YhbY is a bacterial RNA-binding protein involved in ribosome assembly. The site considered here centred on a hydrophobic patch formed by its strand residues from Leu76 to Leu80, bordered by loops and many basic side chains. All structures and effects on binding described here were inferred by computation, not observed in experiments.

Target sequence: MTDDNELLGFQRKHLRGLAHPLKPVVRVGRSGLTEPMVREIQRALEDHELIKVSMHKPVDKKALARELAGRSGAHLAGLLGHTAVLYRARAEKPTIRLPERAPAPEAETPADSEQADVHPENSTPQEAD

Starting binder sequence: SEEEDEIFDYSLEELLINLKKKIIWFNEVVDFVKDGTPPKTYEFYLPQPVKDKKEAFEEIEMASEDIIEILNKIERKLQ

Modelled complex:
């Protein structure tokens, strides 16, 4: 991945917060990332901008997650277990607006600052990651 | 701290939520093996990820690996 177009840390955290309730929409199987799979991922990103991708028994899940992002033209916002969070803004009518400035530090106060980016819902909706 | 690991360094709250969901998934796949009850997650966008016992055992193995990974990360955050 290039460093020049990477999301900022608070943006990735924001995206993971939005991704919490999502279920994986694409599963990459043992054959790895095939051209048909890349097209499927690109279609899902065009439809949703933010998706989860499940990886089935990857040899190197970090390498596969980077390949998923690179070949689909997406950013990698998260990786936990066998699930990657991918984001790609649509050129036409984007639906996700990223924060442009770091949010004010949560005063390290209790969790009542609920819109904070610490509400991960990365548990898959009952599917394997 | 090491904020450069943020892509792969989930918060404690994120880890706990994911742990619960992964255990639920694990249990659903075990139920499929025991009596064929389809996991409830089949009703969504993805094709059915567990078709037979071979796939079910693979999912159990992966879910177990994920659970251990999440627990280790939680343990690290509590130190």
């Amino acid at each position: 991945m290039t460093d020049d177009n990477e999301l900022l840390g608070f943006q990735r955290k924001h995206l993971r917060g939005l991704a919490h309730p999502l279920k994986p929409v694409v599963r990459v199987g043992r054959s790895g990332l095939t051209e048909p799979m890349v097209r499927e991922i690109q279609r899902a990103l065009e439809d949703h901008e933010l998706i989860k991708v499940s990886m089935h028994k990857p040899v190197d899940k970090k390498a596969l997650a980077r390949e998923l992002a690179g070949r689909s033209g997406a950013h990698l916002a998260g990786l936990l277990g066998h699930t990657a969070v991918l984001y790609r803004a649509r050129a036409e009518k984007p639906t996700i607006r990223l924060p442009e400035r770091a949010p004010a530090p949560e005063a390290e106060t209790p969790a009542d600052s609920e819109q904070a980016d610490v509400h991960p819902e990365n548990s898959t909706p009952q599917e394997a990651d | 701290s090491e904020e450069e690991d943020e892509i792969f360094d989930y918060s404690l709250e994120e880890l706990l939520i994911n742990l619960k969901k992964k255990i639920i998934w694990f249990n659903e796949v075990v139920d499929f093996v025991k009596d064929g009850t389809p996991p409830k997650t089949y009703e969504f966008y993805l094709p059915q990820p567990v078709k037979d016992k071979k796939e079910a055992f693979e999912e159990i193995e992966m879910a177990s690996e994920d659970i251990i990974e999440i627990l280790n990360k939680i343990e690290r955050k509590l130190q």

The starting minibinder had 79 residues and three helices. Its Ile7, Phe8 and Tyr10 covered the hydrophobic patch, while acidic residues in its third helix met the target's Arg27, Arg30, Lys57 and Lys61. Each candidate was made from, and compared with, the working design, initially this binder. Throughout, mutated residues belong to the binder, and the residues they contact belong to the target.

## Candidate 1

Four mutations came together: Ile7 to Phe, Tyr45 to Trp, Glu58 to Arg and Ile70 to Leu. Ile7 had touched Arg12, Leu76 and Gly78 and made a backbone hydrogen bond with Leu79. Tyr45 had rested on Val25 and Ile70 on Leu80, while Glu58 had engaged Arg30, His56 and Lys57.

The set was predicted to be harmless but was not kept. In a shifted pose, Phe7 retained only Arg12, Arg58 had no stable partner, and Leu70 still met Leu80. Trp45 added Leu22 and a hydrogen bond to His48, so gains may have offset losses.

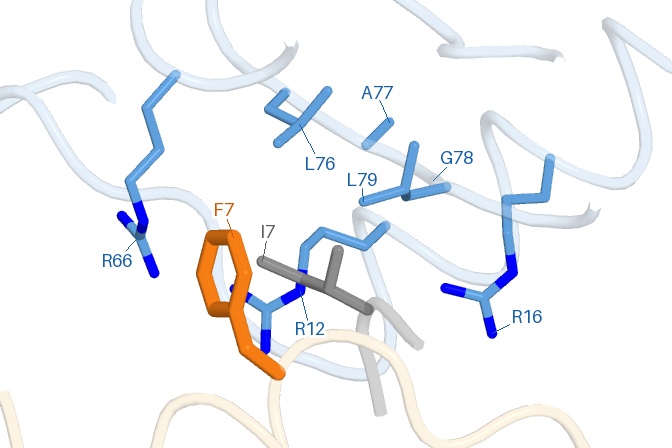
Ile7 to Phe near target Arg12, Leu76 and Leu79, with the old side chain gray, the new one orange and target residues blue. Here and below, any dashes link polar atoms that lie close in one sampled model; a bond that most other predictions lack is treated as absent in the text.

## Candidate 2

This candidate combined Ile7 to Val, Phe8 to Trp, Lys21 to Ile and Leu46 to Phe. Beside Ile7 on the patch, Phe8 had touched Leu76 and Leu79. Lys21 had hydrogen-bonded to the His20 backbone, and Leu46 had lacked a lasting contact.

It performed on par with the working design in silico. Val7 lost the backbone bond to Leu79, Trp8 additionally reached Lys62 and Arg66, Ile21 leaned on His20, and Phe46 met Pro24 and Val25. More hydrophobic contact evidently did not guarantee an advantage.

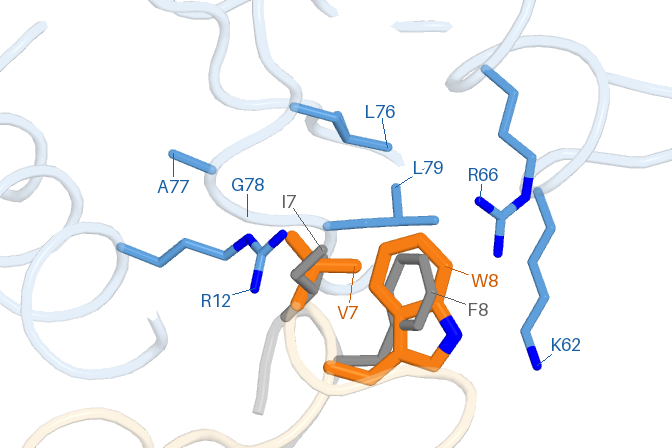
Ile7 to Val and Phe8 to Trp, with target Arg12, Lys62, Arg66, Leu76 and Leu79.

## Candidate 3

Glu69, in the third helix, was mutated to Ser. It had formed a salt bridge with Lys61 and a hydrogen bond to the Gly81 backbone.

The mutation was predicted to be tolerated, without benefit. The binder moved and Ser69 held neither partner. Exposed salt bridges compete with water, which may explain why this one was dispensable.

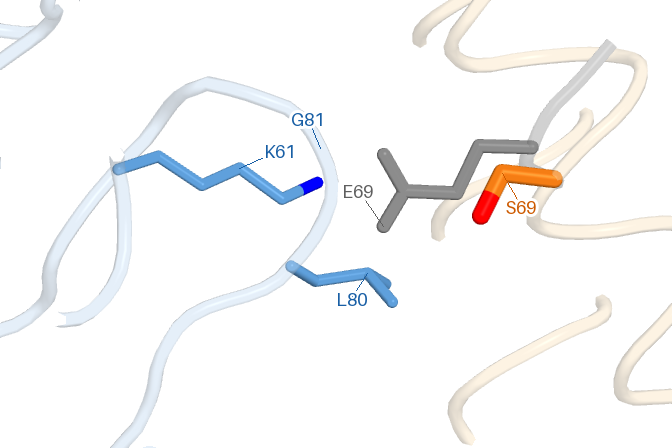
Glu69 to Ser beside target Lys61, Leu80 and Gly81.

## Candidate 4

Leu46, a loop residue without a consistent target contact, became Pro.

The prediction was essentially unchanged. Pro46 also found no partner, and the binder repositioned, losing a few contacts, including Ile7 with Arg12. The loop apparently accommodated proline's restricted backbone.

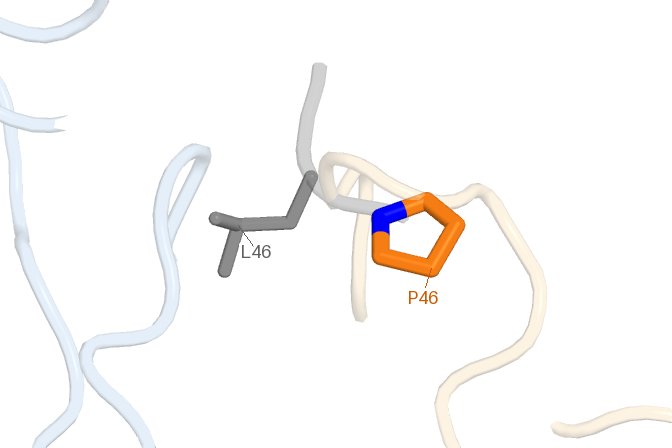
Leu46 to Pro, with the old binder overlaid on the new pose and no target residue close enough to draw.

## Candidate 5

Tyr10 to Phe removed a hydroxyl in the loop after the first helix. Tyr10 had lain against Arg16, Gly78, Leu79 and Leu80 and hydrogen-bonded to the Leu79 backbone.

This was predicted to be harmless, though no improvement. Despite some movement, Phe10 kept the same neighbours and lost the hydrogen bond, suggesting that the ring mattered more than the hydroxyl.

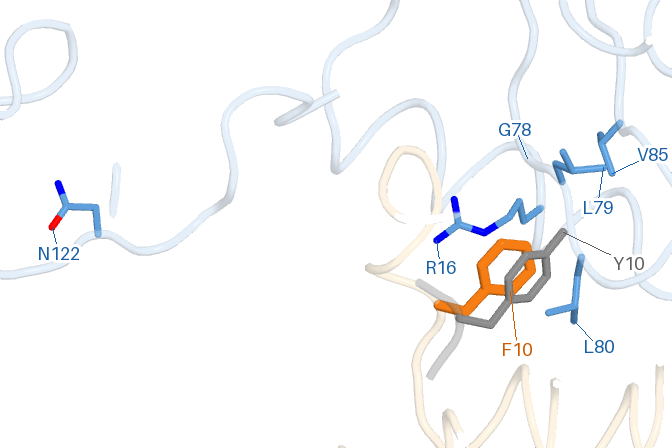
Tyr10 to Phe among target Arg16, Gly78, Leu79 and Leu80.

## Candidate 6

The mutations were Tyr10 to Arg, Glu13 to Ile, Met62 to Leu and Glu69 to Asp. Tyr10 had covered the patch, Met62 had touched His56, Lys57 and His82, and Glu69 had bonded to Lys61 and Gly81. Glu13 had no regular partner.

The combination was predicted to be severely damaging, and no reliable binding arrangement emerged. Replacing an aromatic ring with a positive charge beside target Arg16 was a plausible cause, but that mutation was not tested alone.

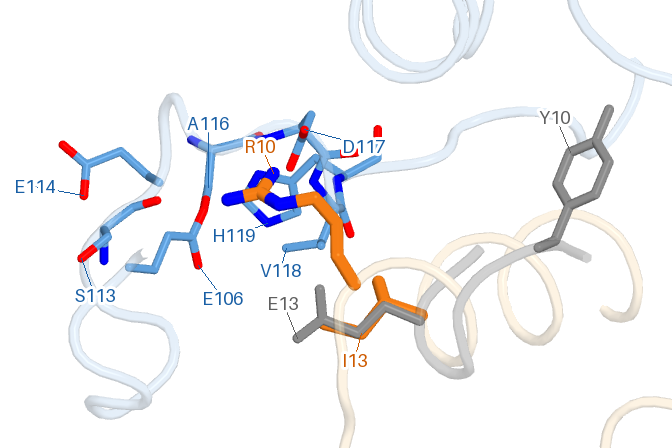
Tyr10 to Arg and Glu13 to Ile, overlaid on the earlier pose, with target Glu114, Asp117, Val118 and His119.

## Candidate 7

Leu15 to Pro, Ile17 to Ser and Trp25 to His altered the second helix, and Glu58 to Gly the third. Leu15 had touched Leu80, and Glu58 had engaged Arg30, His56 and Lys57. The other two had no persistent target contacts.

This candidate badly underperformed in silico, and its placement on the target was uncertain. Proline and glycine generally destabilize helices, and shrinking hydrophobic residues can weaken a core, so the fold itself may have suffered.

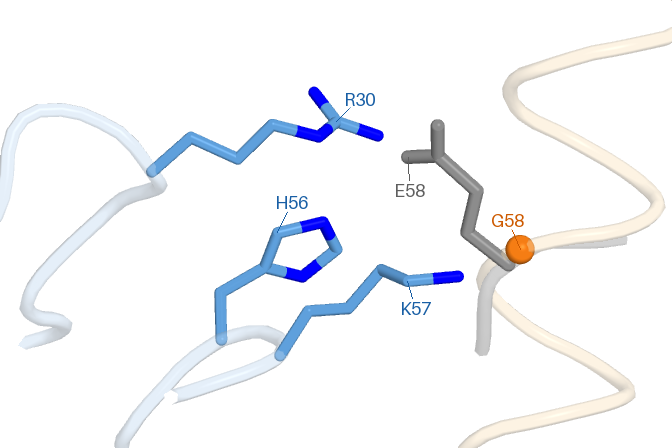
Glu58 to Gly, overlaid on the earlier pose, near target Arg30, His56 and Lys57.

## Candidate 8

Here the mutations were Glu6 to Phe, Glu13 to Gln, Glu14 to Gln and Lys22 to Pro. Glu6 had touched Gly9 and made a backbone hydrogen bond to Arg16, which also formed a salt bridge with Glu14. Glu13 and Lys22 had no steady partners.

The set was predicted to be very harmful, leaving no trustworthy model of the complex. Lost negative charge near a basic surface, a proline within the second helix, or both could have been responsible.

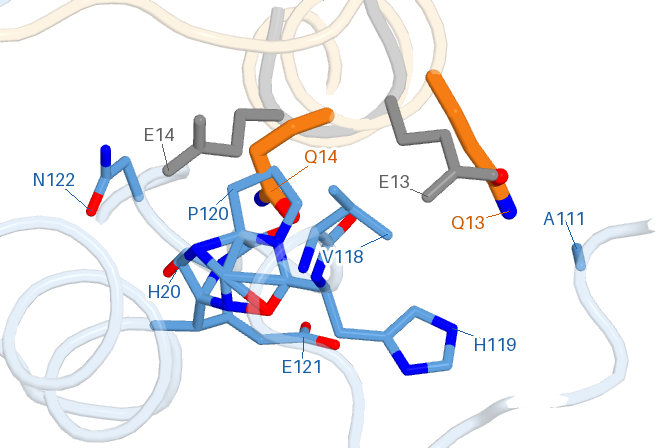
Glu14 to Gln and Glu13 to Gln, overlaid on the earlier pose, with target His20, His119 and Pro120.

## Candidate 9

Glu69 to Lys reversed the charge of the residue that had bonded to Lys61 and Gly81.

The reversal was predicted to be tolerated, with no gain. Lys69 sat near the like-charged Lys61, and as the binder moved, its Phe8 picked up Arg12 while its Ile7 lost it. As with serine, the result suggested that this salt bridge contributed little.

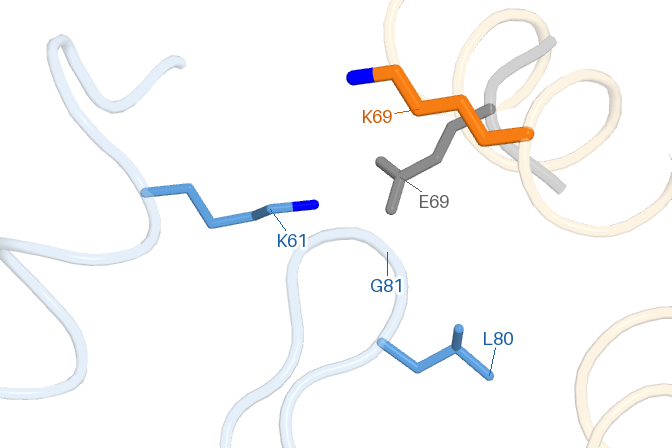
Glu69 to Lys beside target Lys61, Leu80 and Gly81.

## Candidate 10

Met62, which had lain against His56, Lys57 and His82, was shortened to Thr.

In silico, this neither helped nor hurt. Thr62 kept only His82, while in an altered pose binder Glu4 gained a salt bridge with Arg66. Methionine's long reach appeared nonessential.

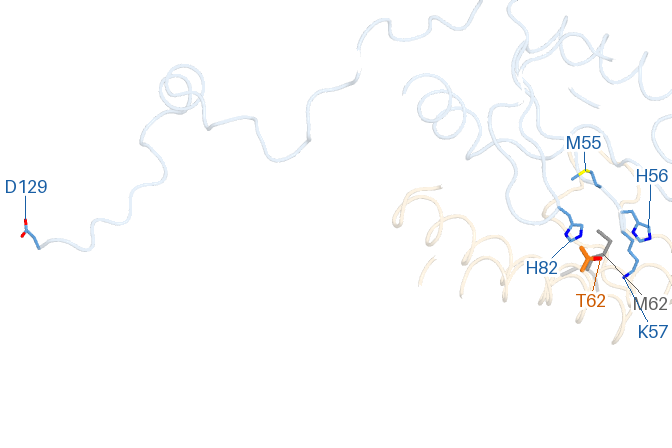
Met62 to Thr near target His56, Lys57 and His82.

## Candidate 11

Ser11, just before the second helix and without a stable target contact, was mutated to Glu.

This single mutation was predicted to be highly damaging. Glu11 touched Lys13, but the binder shifted, Glu58 lost its bonds to Arg30 and His56, and Met62 lost Lys57. Similar losses had been tolerated earlier, so they were an incomplete explanation. Serine often caps the start of a helix, and losing such a cap may have disturbed the neighbouring loop.

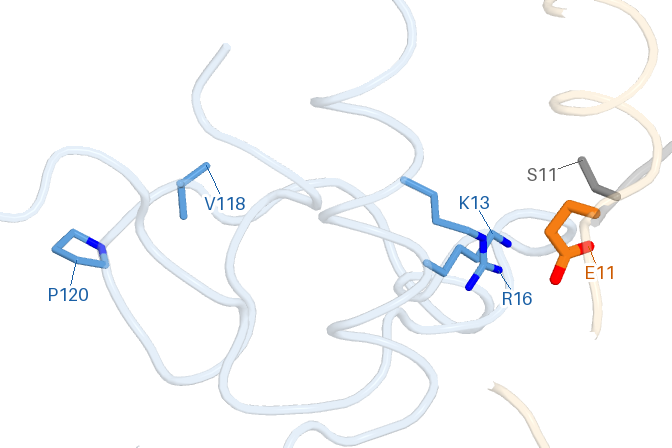
Ser11 to Glu near target Lys13 and Arg16.

## Candidate 12

Glu69 to Gln removed the charge facing Lys61 and Gly81 while preserving the side chain's size.

It matched the working design in silico. The binder adjusted its position, and Gln69 hydrogen-bonded to both Lys61 and the Gly81 backbone. Since serine and lysine had fared similarly, these bonds seemed optional.

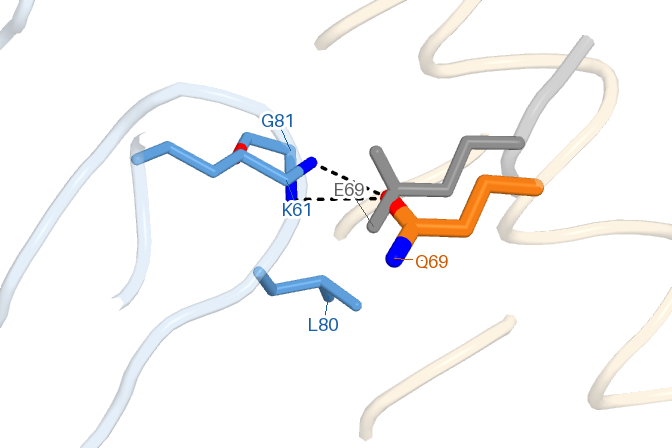
Glu69 to Gln beside target Lys61, Leu80 and Gly81.

## Candidate 13

Asp9, in the loop after the first helix, became Asn. It had only grazed Arg16.

The mutation was predicted to be helpful, and this candidate became the working design. Asn9 still only grazed Arg16. The binder settled differently, pairing its Glu4 with Arg66 and bringing its Glu3 near the target's Glu6. Those changes had also appeared in candidate 10 without benefit, so the contacts did not explain the gain.

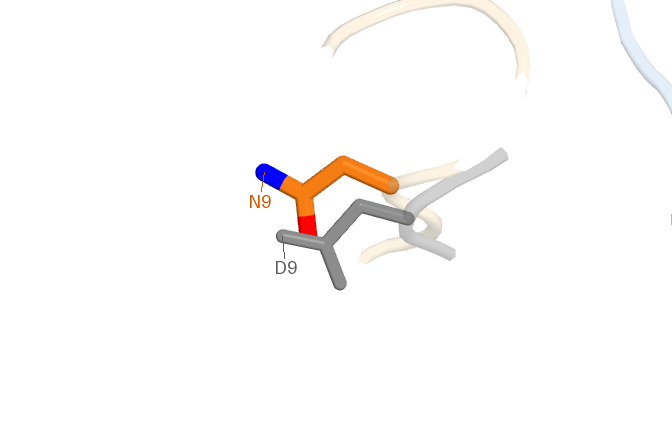
Asp9 to Asn, with no target residue close enough to draw.

## Candidate 14

Ile7 to Glu, Asn18 to Glu, Glu43 to Tyr and Met62 to Glu were added to the Asn9 design. Ile7 had sat on the patch, Asn18 against Leu80, and Met62 against His56, Lys57 and His82. Glu43 had brushed Lys23 and Pro24.

The candidate underperformed in silico. Glu7 had no stable contact, Glu62 kept only His82, and binder Glu4 lost Arg66, although Glu18 gained a hydrogen bond to His20 and Tyr43 met Pro24. A charge at position 7 probably suited the hydrophobic patch poorly, but its effect was not isolated.

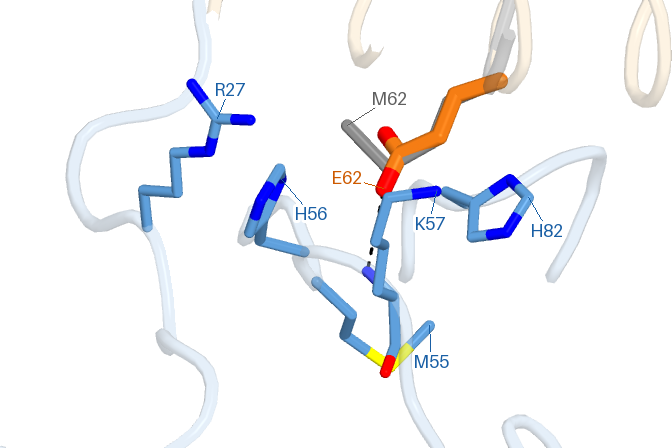
Met62 to Glu near target His56, Lys57 and His82.

## Candidate 15

This set comprised Glu3 to His, Phe8 to Val, Leu15 to Asn and Glu61 to Met. Glu3 had been near the target's like-charged Glu6, Phe8 had touched Lys62 and Leu79, Leu15 had met Leu80, and Glu61 had paired with Lys57.

Together they were predicted to be harmless, and were not adopted. His3, Val8 and Asn15 made only faint contacts, and Met61 had no lasting one. Relief of charge repulsion may have balanced these losses.

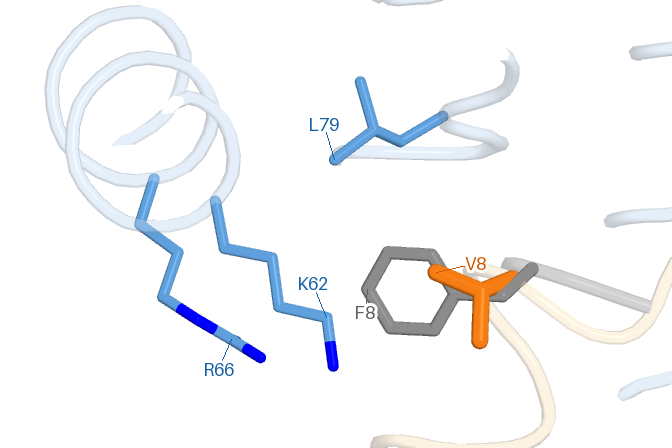
Phe8 to Val near target Lys62, Arg66 and Leu79.

## Candidate 16

Tyr45, by now only just reaching Pro24, was mutated to Ile.

The predicted effect was neutral. Ile45 had no steady partner, and binder Glu3 gained contact with Arg12. The aromatic ring had probably contributed little in this pose.

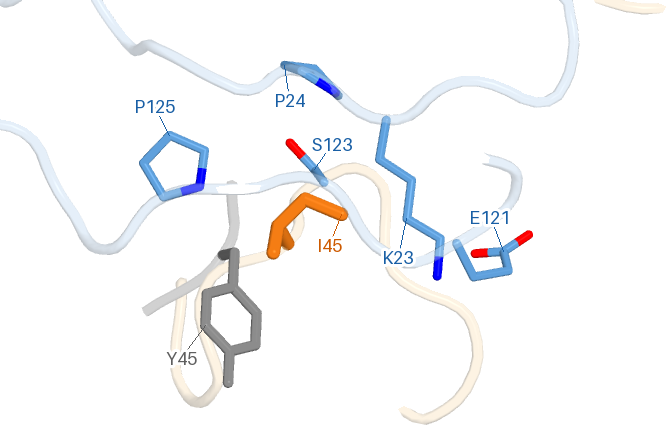
Tyr45 to Ile near target Lys23 and Pro24.

## Candidate 17

Glu4 to Asp accompanied three loop mutations: Phe44 to Leu, Leu46 to Ile and Val50 to Ile. Glu4 had paired with Arg66 and Phe44 had rested on Arg27, while Leu46 and Val50 had no consistent contacts.

The combination was predicted to be advantageous and became the working design. Asp4 kept the salt bridge, Leu44 met Pro21 and made a backbone hydrogen bond to Lys52, and Ile46 took over Arg27. Ile50 remained without a partner. Binder Pro47 gained a backbone hydrogen bond to Lys23 and binder Glu6 a salt bridge with Arg12, while contacts with His20 were lost. A better-seated loop was a plausible reason, though no mutation could be credited individually.

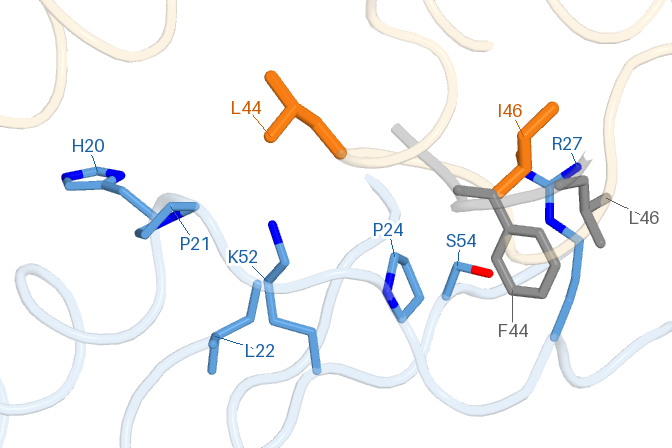
Phe44 to Leu and Leu46 to Ile, with the old binder overlaid on the new pose, near target Pro21, Arg27 and Lys52.

## Candidate 18

Tyr10 to Trp enlarged the ring lying against Arg16, Gly78, Leu79 and Leu80.

The larger residue was predicted to be tolerated but offered no advantage. Trp10 kept those neighbours and the hydrogen bond to the Leu79 backbone. As with phenylalanine, an aromatic ring seemed sufficient.

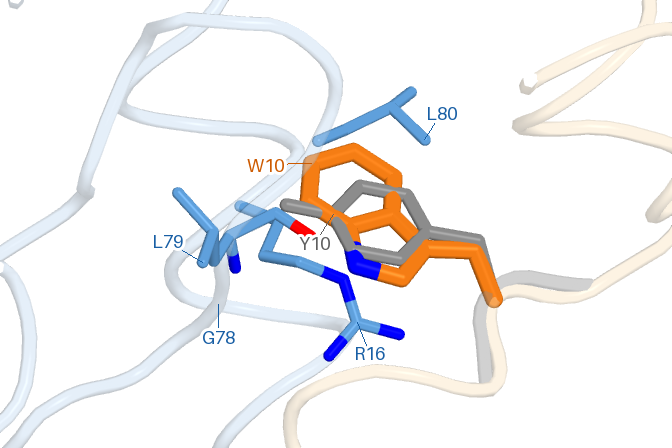
Tyr10 to Trp among target Arg16, Gly78, Leu79 and Leu80.

## The resulting design

Candidate 17 was the best overall, carrying Glu4 to Asp, Asp9 to Asn, Phe44 to Leu, Leu46 to Ile and Val50 to Ile. It far outperformed the starting binder in silico, with a confidently predicted interface.

Final binder sequence: SEEDDEIFNYSLEELLINLKKKIIWFNEVVDFVKDGTPPKTYELYIPQPIKDKKEAFEEIEMASEDIIEILNKIERKLQ

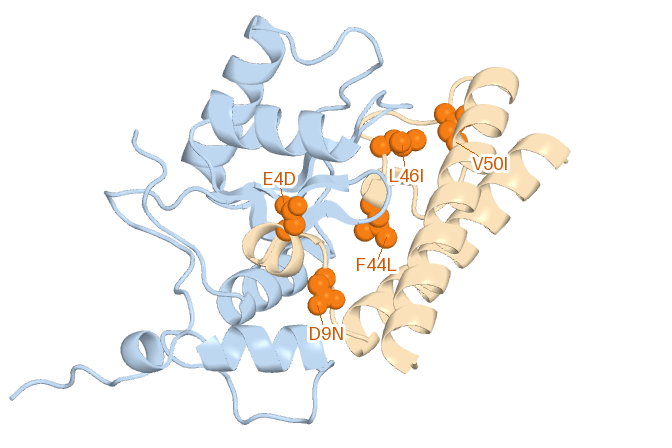
The final complex, with the target pale blue, the binder pale orange and side chains differing from the start as orange spheres.

## What this target favored

The predictions favored hydrophobic cover for the target's Leu76 to Leu80 patch, with an aromatic residue at binder position 10 and nonpolar residues at 7 and 8. Binder Leu15, Asn18, Ile70 and Lys73 gathered around target Leu80. At the edge, the best design used aliphatic Leu44 and Ile46 against target Pro21 and Arg27, with backbone hydrogen bonds from the same loop.

Acidic binder residues at 4, 6, 14, 59 and 61 complemented the basic rim, although individual salt bridges could be expendable, as position 69 showed. Binder Met62 and Asp66 met target His82; the former could be shortened, and the latter was never varied.

The predictions also favored Asn over Asp at binder position 9, and Ser over Glu at 11, although neither preferred residue made substantial target contact. They argued against charges at positions 7 and 10 and against proline or glycine within helices, with the caution that these were tested only alongside other mutations.